# Editing a nanobody against a Vitrella brassicaformis DM2 domain-containing protein

Target, from the DM2 domain-containing protein of Vitrella brassicaformis: MAAAAAAKKVGGLHKAMQLSPALASFMGRKQASRIDVNKAIWAHIKQNNLQKEKELRTILPDAQLKPLLSDREELNMFELPRELNKHFTKLPEADK

Starting nanobody (VHH), numbered sequentially along the chain: QVQLQESGGGLVQAGGSLRLSCAASGRTSSLYAMGWFRQAPGKEREFVAAVIDIIGSTYYADSVKGRFTISRDNAKNTVFLQMNSLKPEDTAVYYCAGVDITDDDDDAPGRLYWGKGTQVTVSS

Predicted starting complex, target first:
């Protein structure tokens, strides 16, 4: 029996999470993983050219992102995970 | 936790090259980004270069564009900084940094990890 070893946890980046209403509206669904949300946010940033000219590490949130990013006018790209974390809640365990 | 260890620093003449390495260990599968910062005596730590792991994009400070290249190994546990055409102004302690994107509620996502730094000295 190797079921426990084979049933390694869903990785931290891939575990489904409950989304805040604002993030759920942006994503178009009520649940998503951290990796999916971060990828979607970056896709939006790139598609809408939301990086500061000549300083691409700086993000300039638009009207759609500001509610997710504390209404900031600028943020460092390294701050995204911390800002987005406010919008995740663990799902209840199914067997409890 | 992620642990970071730099290597590859040293003394080099202006115009020369160095390659810095930063090995990440521990829970590296949760890394969002890795990068390099530097701090010269009497100055604040400044951004040099980064890779955003989840999208594979690289970014550079204007002062190093065209001279420095950040890259990863195949296992994604090591980032490199190839530094060419070095100038005395590049003299600094170079710090590896990492940002994770963990789903553990016990830890704050986006935690910033720092290496101990490696000295780069560029003589004229």
């Amino acid at each position: 029996m190797a079921a426990a070893a084979a049933a390694k946890k869903v990785g931290g980046l891939h575990k489904a999470m409950q989304l805040s209403p604002a993030l759920a509206s942006f994503m178009g669904r009520k649940q998503a993983s951290r990796i999916d949300v971060n990828k979607a946010i970056w896709a939006h940033i790139k598609q809408n050219n939301l990086q500061k000219e000549k300083e691409l590490r700086t993000i300039l949130p638009d009207a759609q992102l500001k509610p997710l990013l504390s209404d900031r006018e600028e943020l460092n790209m390294f701050e995204l995970p911390r800002e987005l974390n406010k919008h995740f809640t663990k799902l209840p365990e199914a067997d409890k | 936790q992620v642990q970071l260890q730099e290597s590859g620093g040293g003394l080099v003449q202006a115009g020369g090259s160095l390659r810095l390495s930063c090995a990440a260990s521990g829970r590296t599968s949760s890394l969002y980004a890795m990068g390099w910062f530097r701090q010269a005596p009497g100055k604040e730590r400044e951004f040099v270069a980064a890779v955003i792991d989840i999208i594979g994009s690289t970014y550079y400070a204007d002062s190093v564009k065209g001279r420095f290249t950040i890259s990863r190994d195949n296992a994604k546990n090591t980032v490199f900084l190839q530094m060419n055409s070095l100038k005395p102004e590049d003299t600094a302690v170079y710090y590896c940094a990492g940002v994770d994107i963990t789903d553990d509620d016990d830890d704050a996502p986006g935690r910033l990890y720092w290496g101990k730094g490696t000295q780069v000295t560029v003589s004229s």

All structures and binding effects described here were computed, not measured.

## 1. D103->Y in CDR3

The first mutant carried D103->Y, with the starting nanobody as the template. The binder's D103 lay against the target's G12 and R34 and formed a salt bridge with its K15.

With this edit, the binder was predicted to rank alongside the template, which was kept. The tyrosine only grazed G12 and R34, the salt bridge was gone, and the binder's F37 lost contact with the target's F78. The ion pair was probably worth little, as is common where water competes for charged groups.

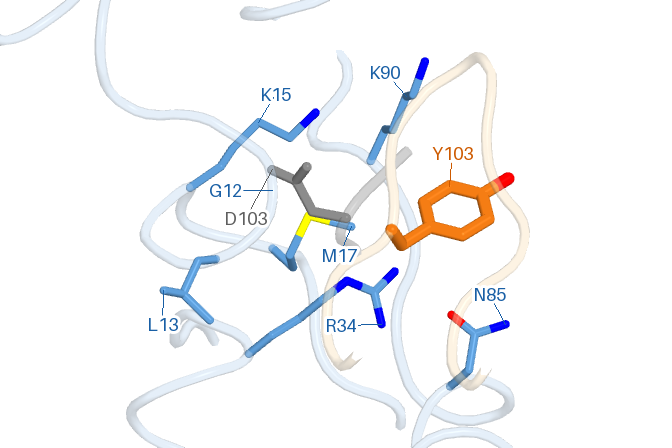
The D103->Y edit near the target's G12, K15 and R34, with the old side chain in gray, the new one in orange and target residues in blue. Only one of the repeated predictions is pictured each time, with dashes for its possible hydrogen bonds; a bond that most other predictions lack is treated as absent in the text.

## 2. Y59->R in CDR2

The binder's Y59 hydrogen-bonded to the target's Q51 and rested against Q51, L56 and M77. The edit Y59->R exchanged its aromatic ring for a flexible, positively charged chain.

The computed effect on binding was strongly negative, and the tyrosine stayed. Arginine kept the bond to Q51 and the contact with M77, but left L56 and brought its charge close to the target's K46. The binder's Y32 also lost a hydrogen bond to the target's M77 backbone, while its I52 and I101 parted from the target's F78 and N38, respectively. Losing the ring probably weakened the packing, and charge repulsion may have added to the cost.

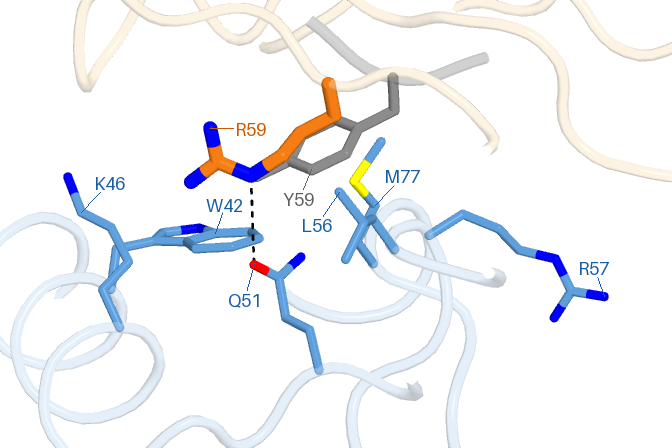
Y59->R beside the target's K46, Q51, L56 and M77.

## 3. Y59->F in CDR2

The edit Y59->F removed only the hydroxyl from the same tyrosine, keeping the ring that lay against the target's Q51, L56 and M77.

For binding to the target, this was predicted to be harmful, and the template was unchanged. Phenylalanine touched the target's W42, L56 and M77 but could not hydrogen-bond to Q51. The binder's I52 lost the target's F78, and its I54 lost the target's I35. The smaller penalty than with arginine suggested that the ring did useful work, but that the site also needed the hydroxyl.

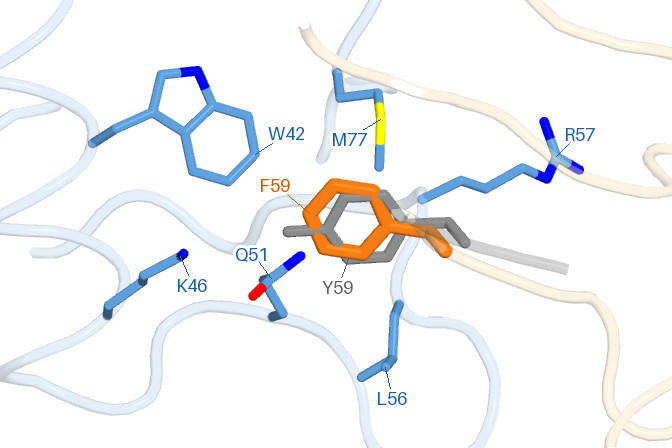
Y59->F among the target's W42, Q51, L56 and M77.

## 4. T102->N in CDR3

The binder's T102 only brushed the target's R34. The edit T102->N gave it an amide with a little more reach.

This mutant was expected to bind about as well as the template and was not adopted. Asparagine settled against the target's G12 and hydrogen-bonded to its backbone. The binder's Y32 gained the target's N38, its I101 moved from N38 to the target's P81, and its I52 lost the target's F78. The new bond may simply have replaced one to water, leaving little net gain.

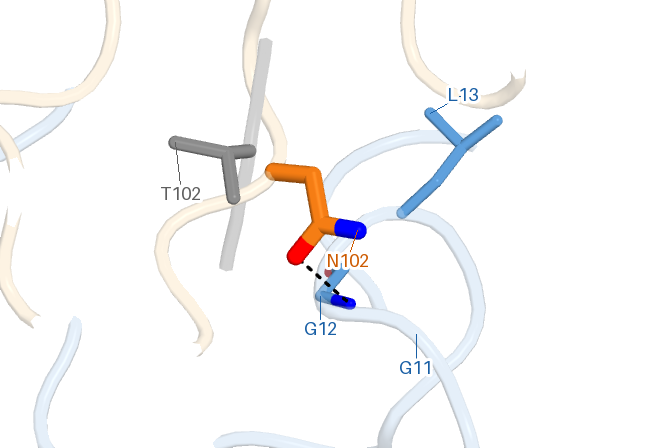
T102->N next to the target's G11, G12 and L13.

## 5. S29->Y in CDR1

The edit S29->Y put a large aromatic side chain in place of a binder serine that hardly reached the target's L13.

Compared with the template, the computed outcome was flat for binding, so the serine remained. The tyrosine lay against the target's K9. Lysine side chains are flexible and usually exposed, so this peripheral contact probably buried too little surface to matter.

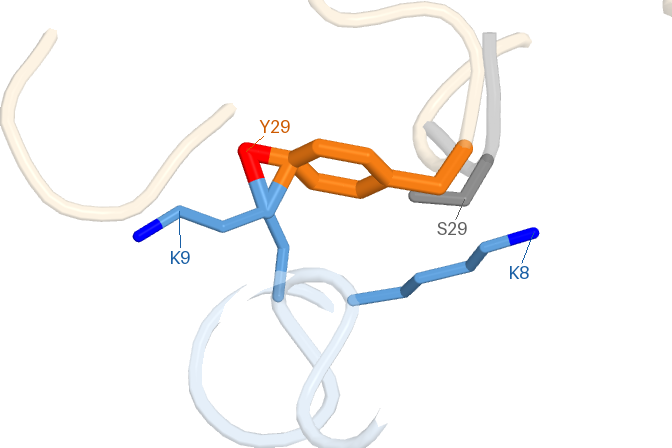
Y29 from the S29->Y edit, with the target's K8 and K9.

## 6. S29->R in CDR1

The same serine, with its faint contact to the target's L13, was next given a long, basic side chain by S29->R.

The edit was predicted to be inconsequential for binding and was set aside. Arginine also reached the target's K9, while the target's F78 gained the binder's L112 as a neighbor and lost its I52. Similar results with serine, tyrosine and arginine suggested that position 29 lay on a permissive edge of the interface.

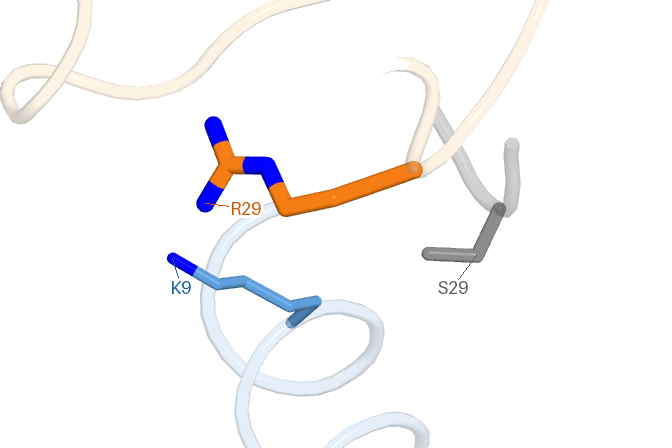
S29->R alongside the target's K9.

## 7. L112->T in CDR3

In the template, the binder's L112 had no lasting contact with the target. The edit L112->T made this residue smaller, more polar and branched at the beta carbon.

With L112->T, the binder was predicted to rank above the template, and this mutant became the new template. Threonine had no lasting target contact either. The binder's S30 now touched the target's L13, while its F37 and I101 lost the target's F78 and N38, respectively. These shifts did not explain the gain, though the edit may have altered how CDR3 sat against the body of the nanobody.

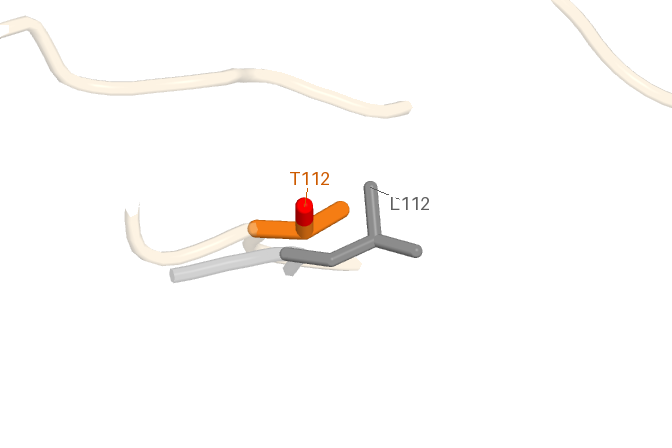
L112->T, with no target residue close enough to be drawn.

## 8. Y59->L in CDR2

In the new template, the binder's Y59 hydrogen-bonded to the target's K46 and Q51 and lay against L56 and M77. The edit Y59->L substituted a purely aliphatic side chain.

The computed outcome was sharply negative for binding, and the edit was dropped. Leucine contacted the target's L56, R57 and M77 but offered nothing to K46 or Q51. The binder's Y32 gained packing with the target's W42, and its I52 lost the target's F78. Hydrophobic contact alone apparently could not replace a flat ring with a polar tip.

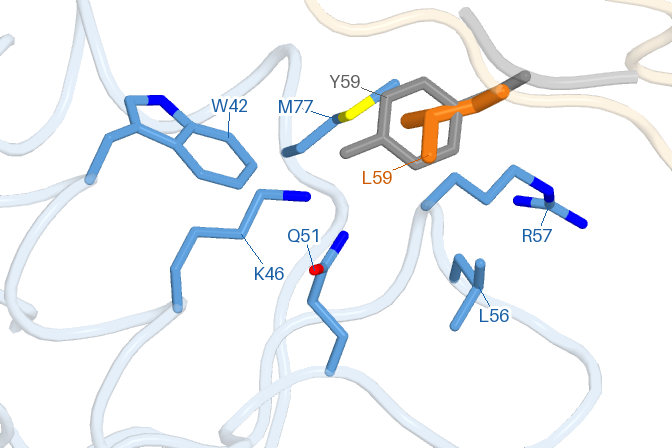
Y59->L near the target's K46, Q51, L56, R57 and M77.

## 9. S30->A in CDR1

The binder's S30 rested on the target's L13, and S30->A stripped away its hydroxyl.

For binding to the target, the edit made no appreciable predicted difference, and the template stood. Alanine touched L13 as the serine had. The contact probably did not depend on the hydroxyl, so either small residue could supply it.

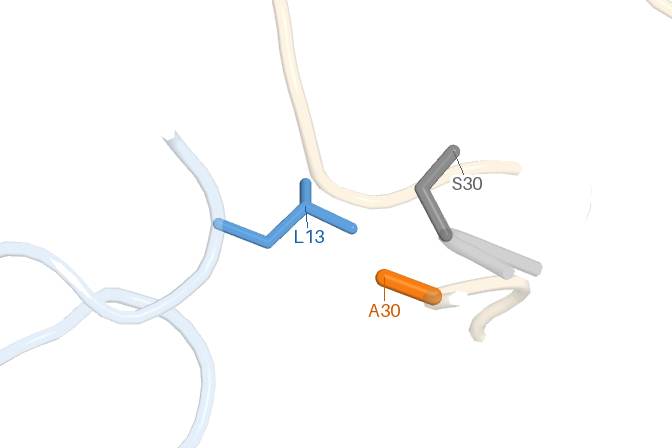
S30->A beside the target's L13.

## 10. P109->Y in CDR3

The binder's P109 sat against the target's R34 and N85. The edit P109->Y added bulk and removed proline's restraint on the backbone.

This mutant was predicted to bind less well than the template, so proline was retained. Tyrosine kept both contacts and added the target's P81, and the backbones of the binder's Y109 and D107 hydrogen-bonded to the target's R82. The binder's I101 traded the target's R34 for P81, and its Y59 gained packing with the target's Q51. Meanwhile, the binder's F47 and T102 lost the target's F78 and G12, respectively. Proline may have held CDR3 in a shape worth more than the added contacts.

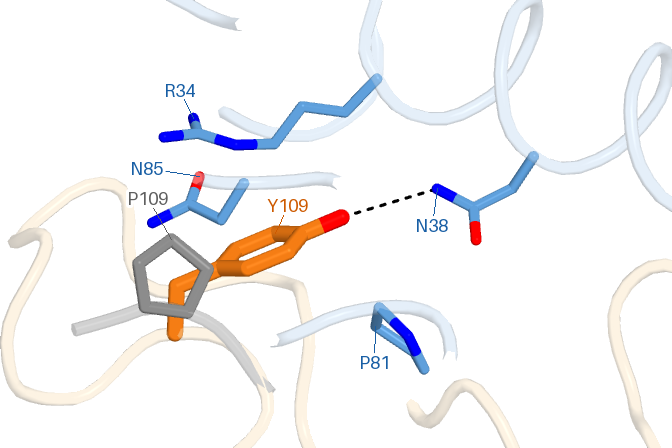
P109->Y among the target's R34, N38, P81 and N85.

## 11. Y59->Q in CDR2

The edit Y59->Q placed a neutral amide where the binder's tyrosine bonded to the target's K46 and Q51 and covered L56 and M77.

Against the template, the computed effect on binding was heavily negative, and Y59 was kept. Glutamine preserved the bond to Q51 and the contact with M77, but lost K46 and L56. Arginine, leucine and glutamine had all cost more than phenylalanine. This suggested that the ring mattered greatly, both for packing and for holding the hydroxyl toward its partners.

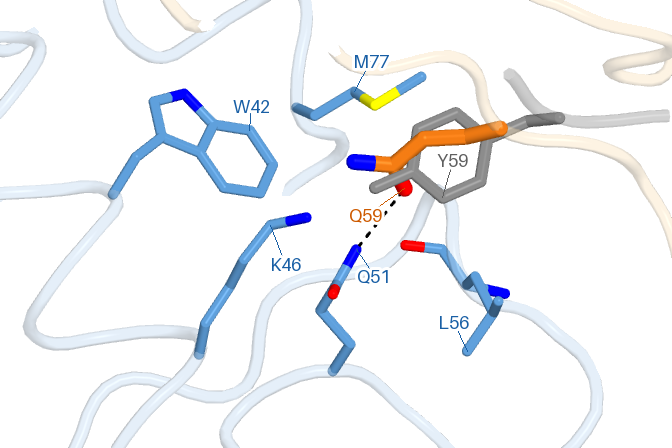
Y59->Q facing the target's K46, Q51, L56 and M77.

## 12. M34->V in CDR1

The binder's M34 made no persistent contact with the target, and in nanobodies this residue usually points into the core beneath CDR1. The edit M34->V shortened it to a branched hydrophobic side chain.

The mutant was predicted to rank level with the template and was not carried forward. Valine likewise stayed out of contact with the target. The fold presumably accepted the smaller residue with little effect on the binding surface.

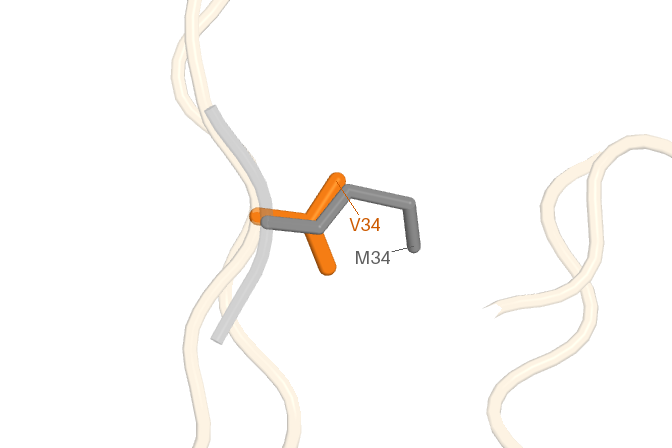
M34->V, shown without target residues because none lies close enough.

## 13. M34->T in CDR1

The edit M34->T replaced the same methionine, still clear of the target, with a residue shaped like valine but bearing a hydroxyl.

The computed outcome was positive for binding, and this mutant, which also carried L112->T, became the template. Threonine itself made no persistent target contact. However, the binder's Y32 gained the target's F78 and L80, and its I54 gained the target's K39, while its S30 left the target's L13. Since valine had been neutral, smaller size alone was an unlikely cause. The hydroxyl may have adjusted CDR1 so that Y32 sat more snugly.

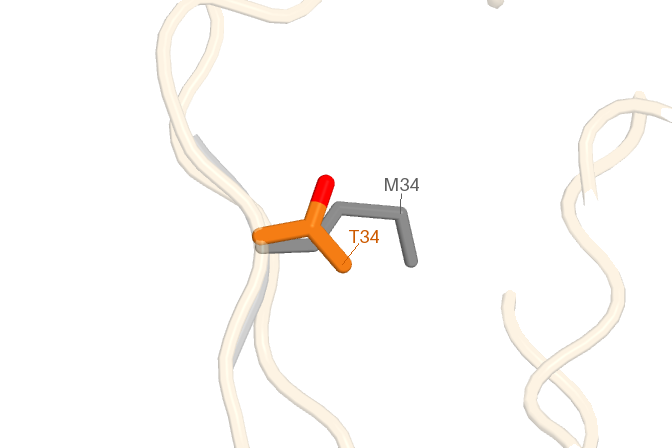
The site of M34->T, with no target residue near enough to appear.

## 14. S57->P in CDR2

In this template, the binder's S57 made only glancing contact with the target's K46. The edit S57->P removed the hydroxyl and backbone amide hydrogen and stiffened the chain.

For binding to the target, the edit was predicted to be detrimental, and serine stayed. Proline was just as marginal against K46, but the binder's nearby Y59 lost its hydrogen bond to that lysine. The binder's I54 left the target's K39, and its Y32 exchanged packing on the target's F78 for W42. Proline probably distorted CDR2 enough to displace more important residues.

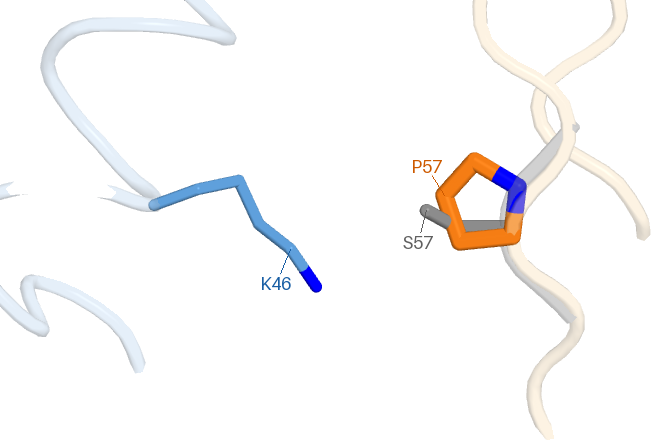
S57->P close to the target's K46.

## 15. I54->M in CDR2

The binder's I54 nestled against I35, N38 and K39 on a target helix. The edit I54->M kept it hydrophobic but made it unbranched and more flexible.

With methionine, the binder was predicted to rank below the template, which was retained. M54 touched I35 and N38 but not K39. The binder's Y32 lost the target's F78 and its T102 lost the target's G12 and R34, although its I101 gained the target's P81. Isoleucine's compact, branched shape probably fitted this helix surface better.

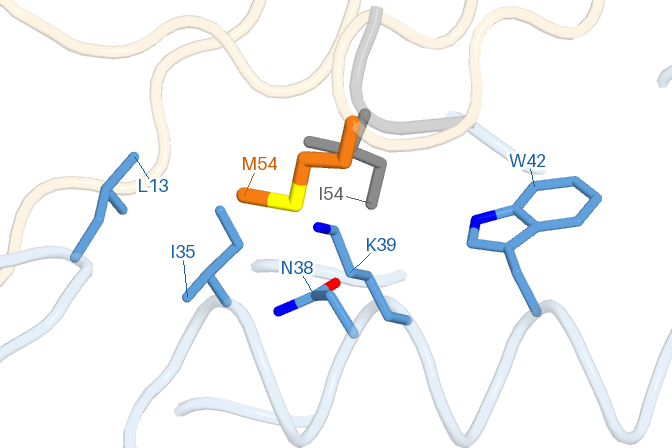
I54->M against the target's I35, N38 and K39.

## 16. D107->T in CDR3

The binder's D107 formed a salt bridge with the target's K90, in a loop. The edit D107->T removed the negative charge.

The modelled effect on binding was essentially flat, and the template kept its aspartate. Threonine had no stable contact with the target. As at position 103, the salt bridge seemed dispensable, perhaps because it was exposed or because neighboring binder aspartates could satisfy the lysine.

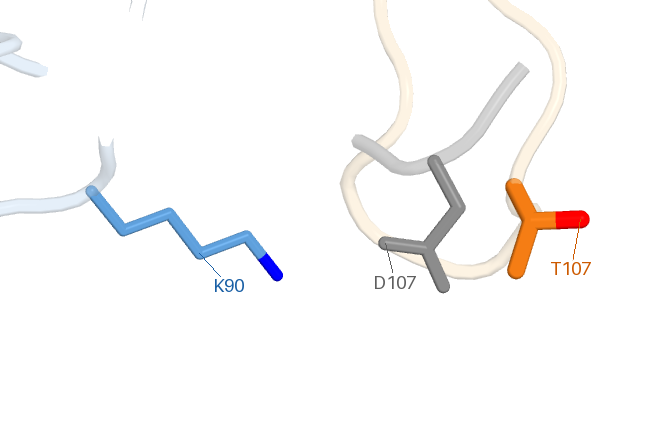
D107->T near the target's K90.

## 17. A50->I in CDR2

The binder's A50 lay against the target's F78, as did its A33, F47 and V99. The edit A50->I enlarged the methyl group to a branched hydrophobic chain.

For binding to the target, this was predicted to be very harmful, and alanine was kept. Isoleucine still touched F78, but the binder's F47 no longer did. The binder's Y32 and I54 also lost the target's L80 and K39, respectively. The extra bulk probably crowded the pocket that received F78 and kept the proteins from seating closely.

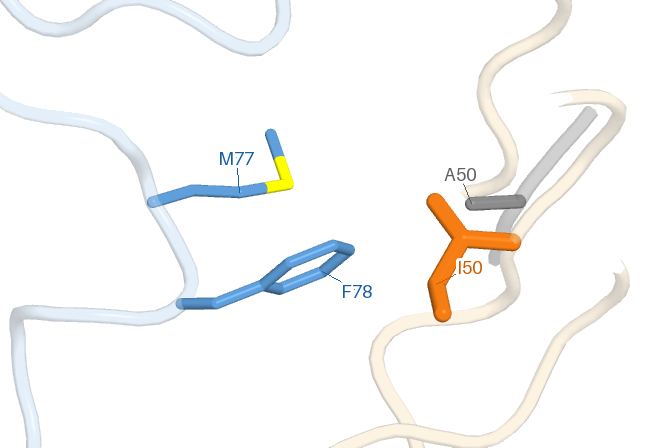
A50->I next to the target's M77 and F78.

## The final design and what the target wants

The best design was mutant 13, which combined L112->T and M34->T. It was predicted to bind far better than the starting nanobody, and its interface was modelled with confidence.

Final nanobody: QVQLQESGGGLVQAGGSLRLSCAASGRTSSLYATGWFRQAPGKEREFVAAVIDIIGSTYYADSVKGRFTISRDNAKNTVFLQMNSLKPEDTAVYYCAGVDITDDDDDAPGRTYWGKGTQVTVSS

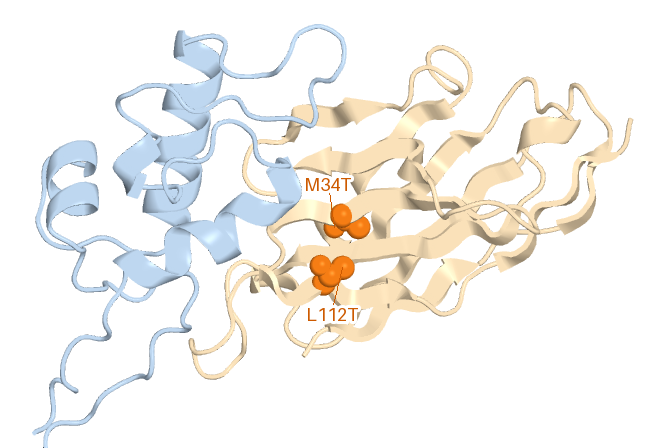
The final complex, with the target in pale blue, the binder in pale orange and the side chains changed by M34->T and L112->T as orange spheres.

The predictions favored a close-fitting hydrophobic pocket for the target's F78, formed by the binder's Y32, A33, F47, A50 and V99, with a small side chain at position 50. Y32 also hydrogen-bonded to the target's W42 and M77 backbone, and the binder's I52 and I55 covered W42. Binder position 59 called for tyrosine, with its ring on the target's L56 and M77 and its hydroxyl toward K46 and Q51. Position 54 preferred isoleucine to methionine against the target's I35, N38 and K39.

In CDR3, the binder's I101 and P109 lay against the target's R34, and its aspartates met the target's K15, R34 and K90. Yet the charges at binder positions 103 and 107 could each be removed at little predicted cost, and the edits tried at 29, 30 and 102 were also neutral.

Overall, the predictions favored keeping the central contacts and placing threonine at binder positions 34 and 112, where it probably shaped the loops without touching the target. They argued against replacing Y59, crowding the F78 pocket, putting proline at 57 or trading P109 for a bulky aromatic residue.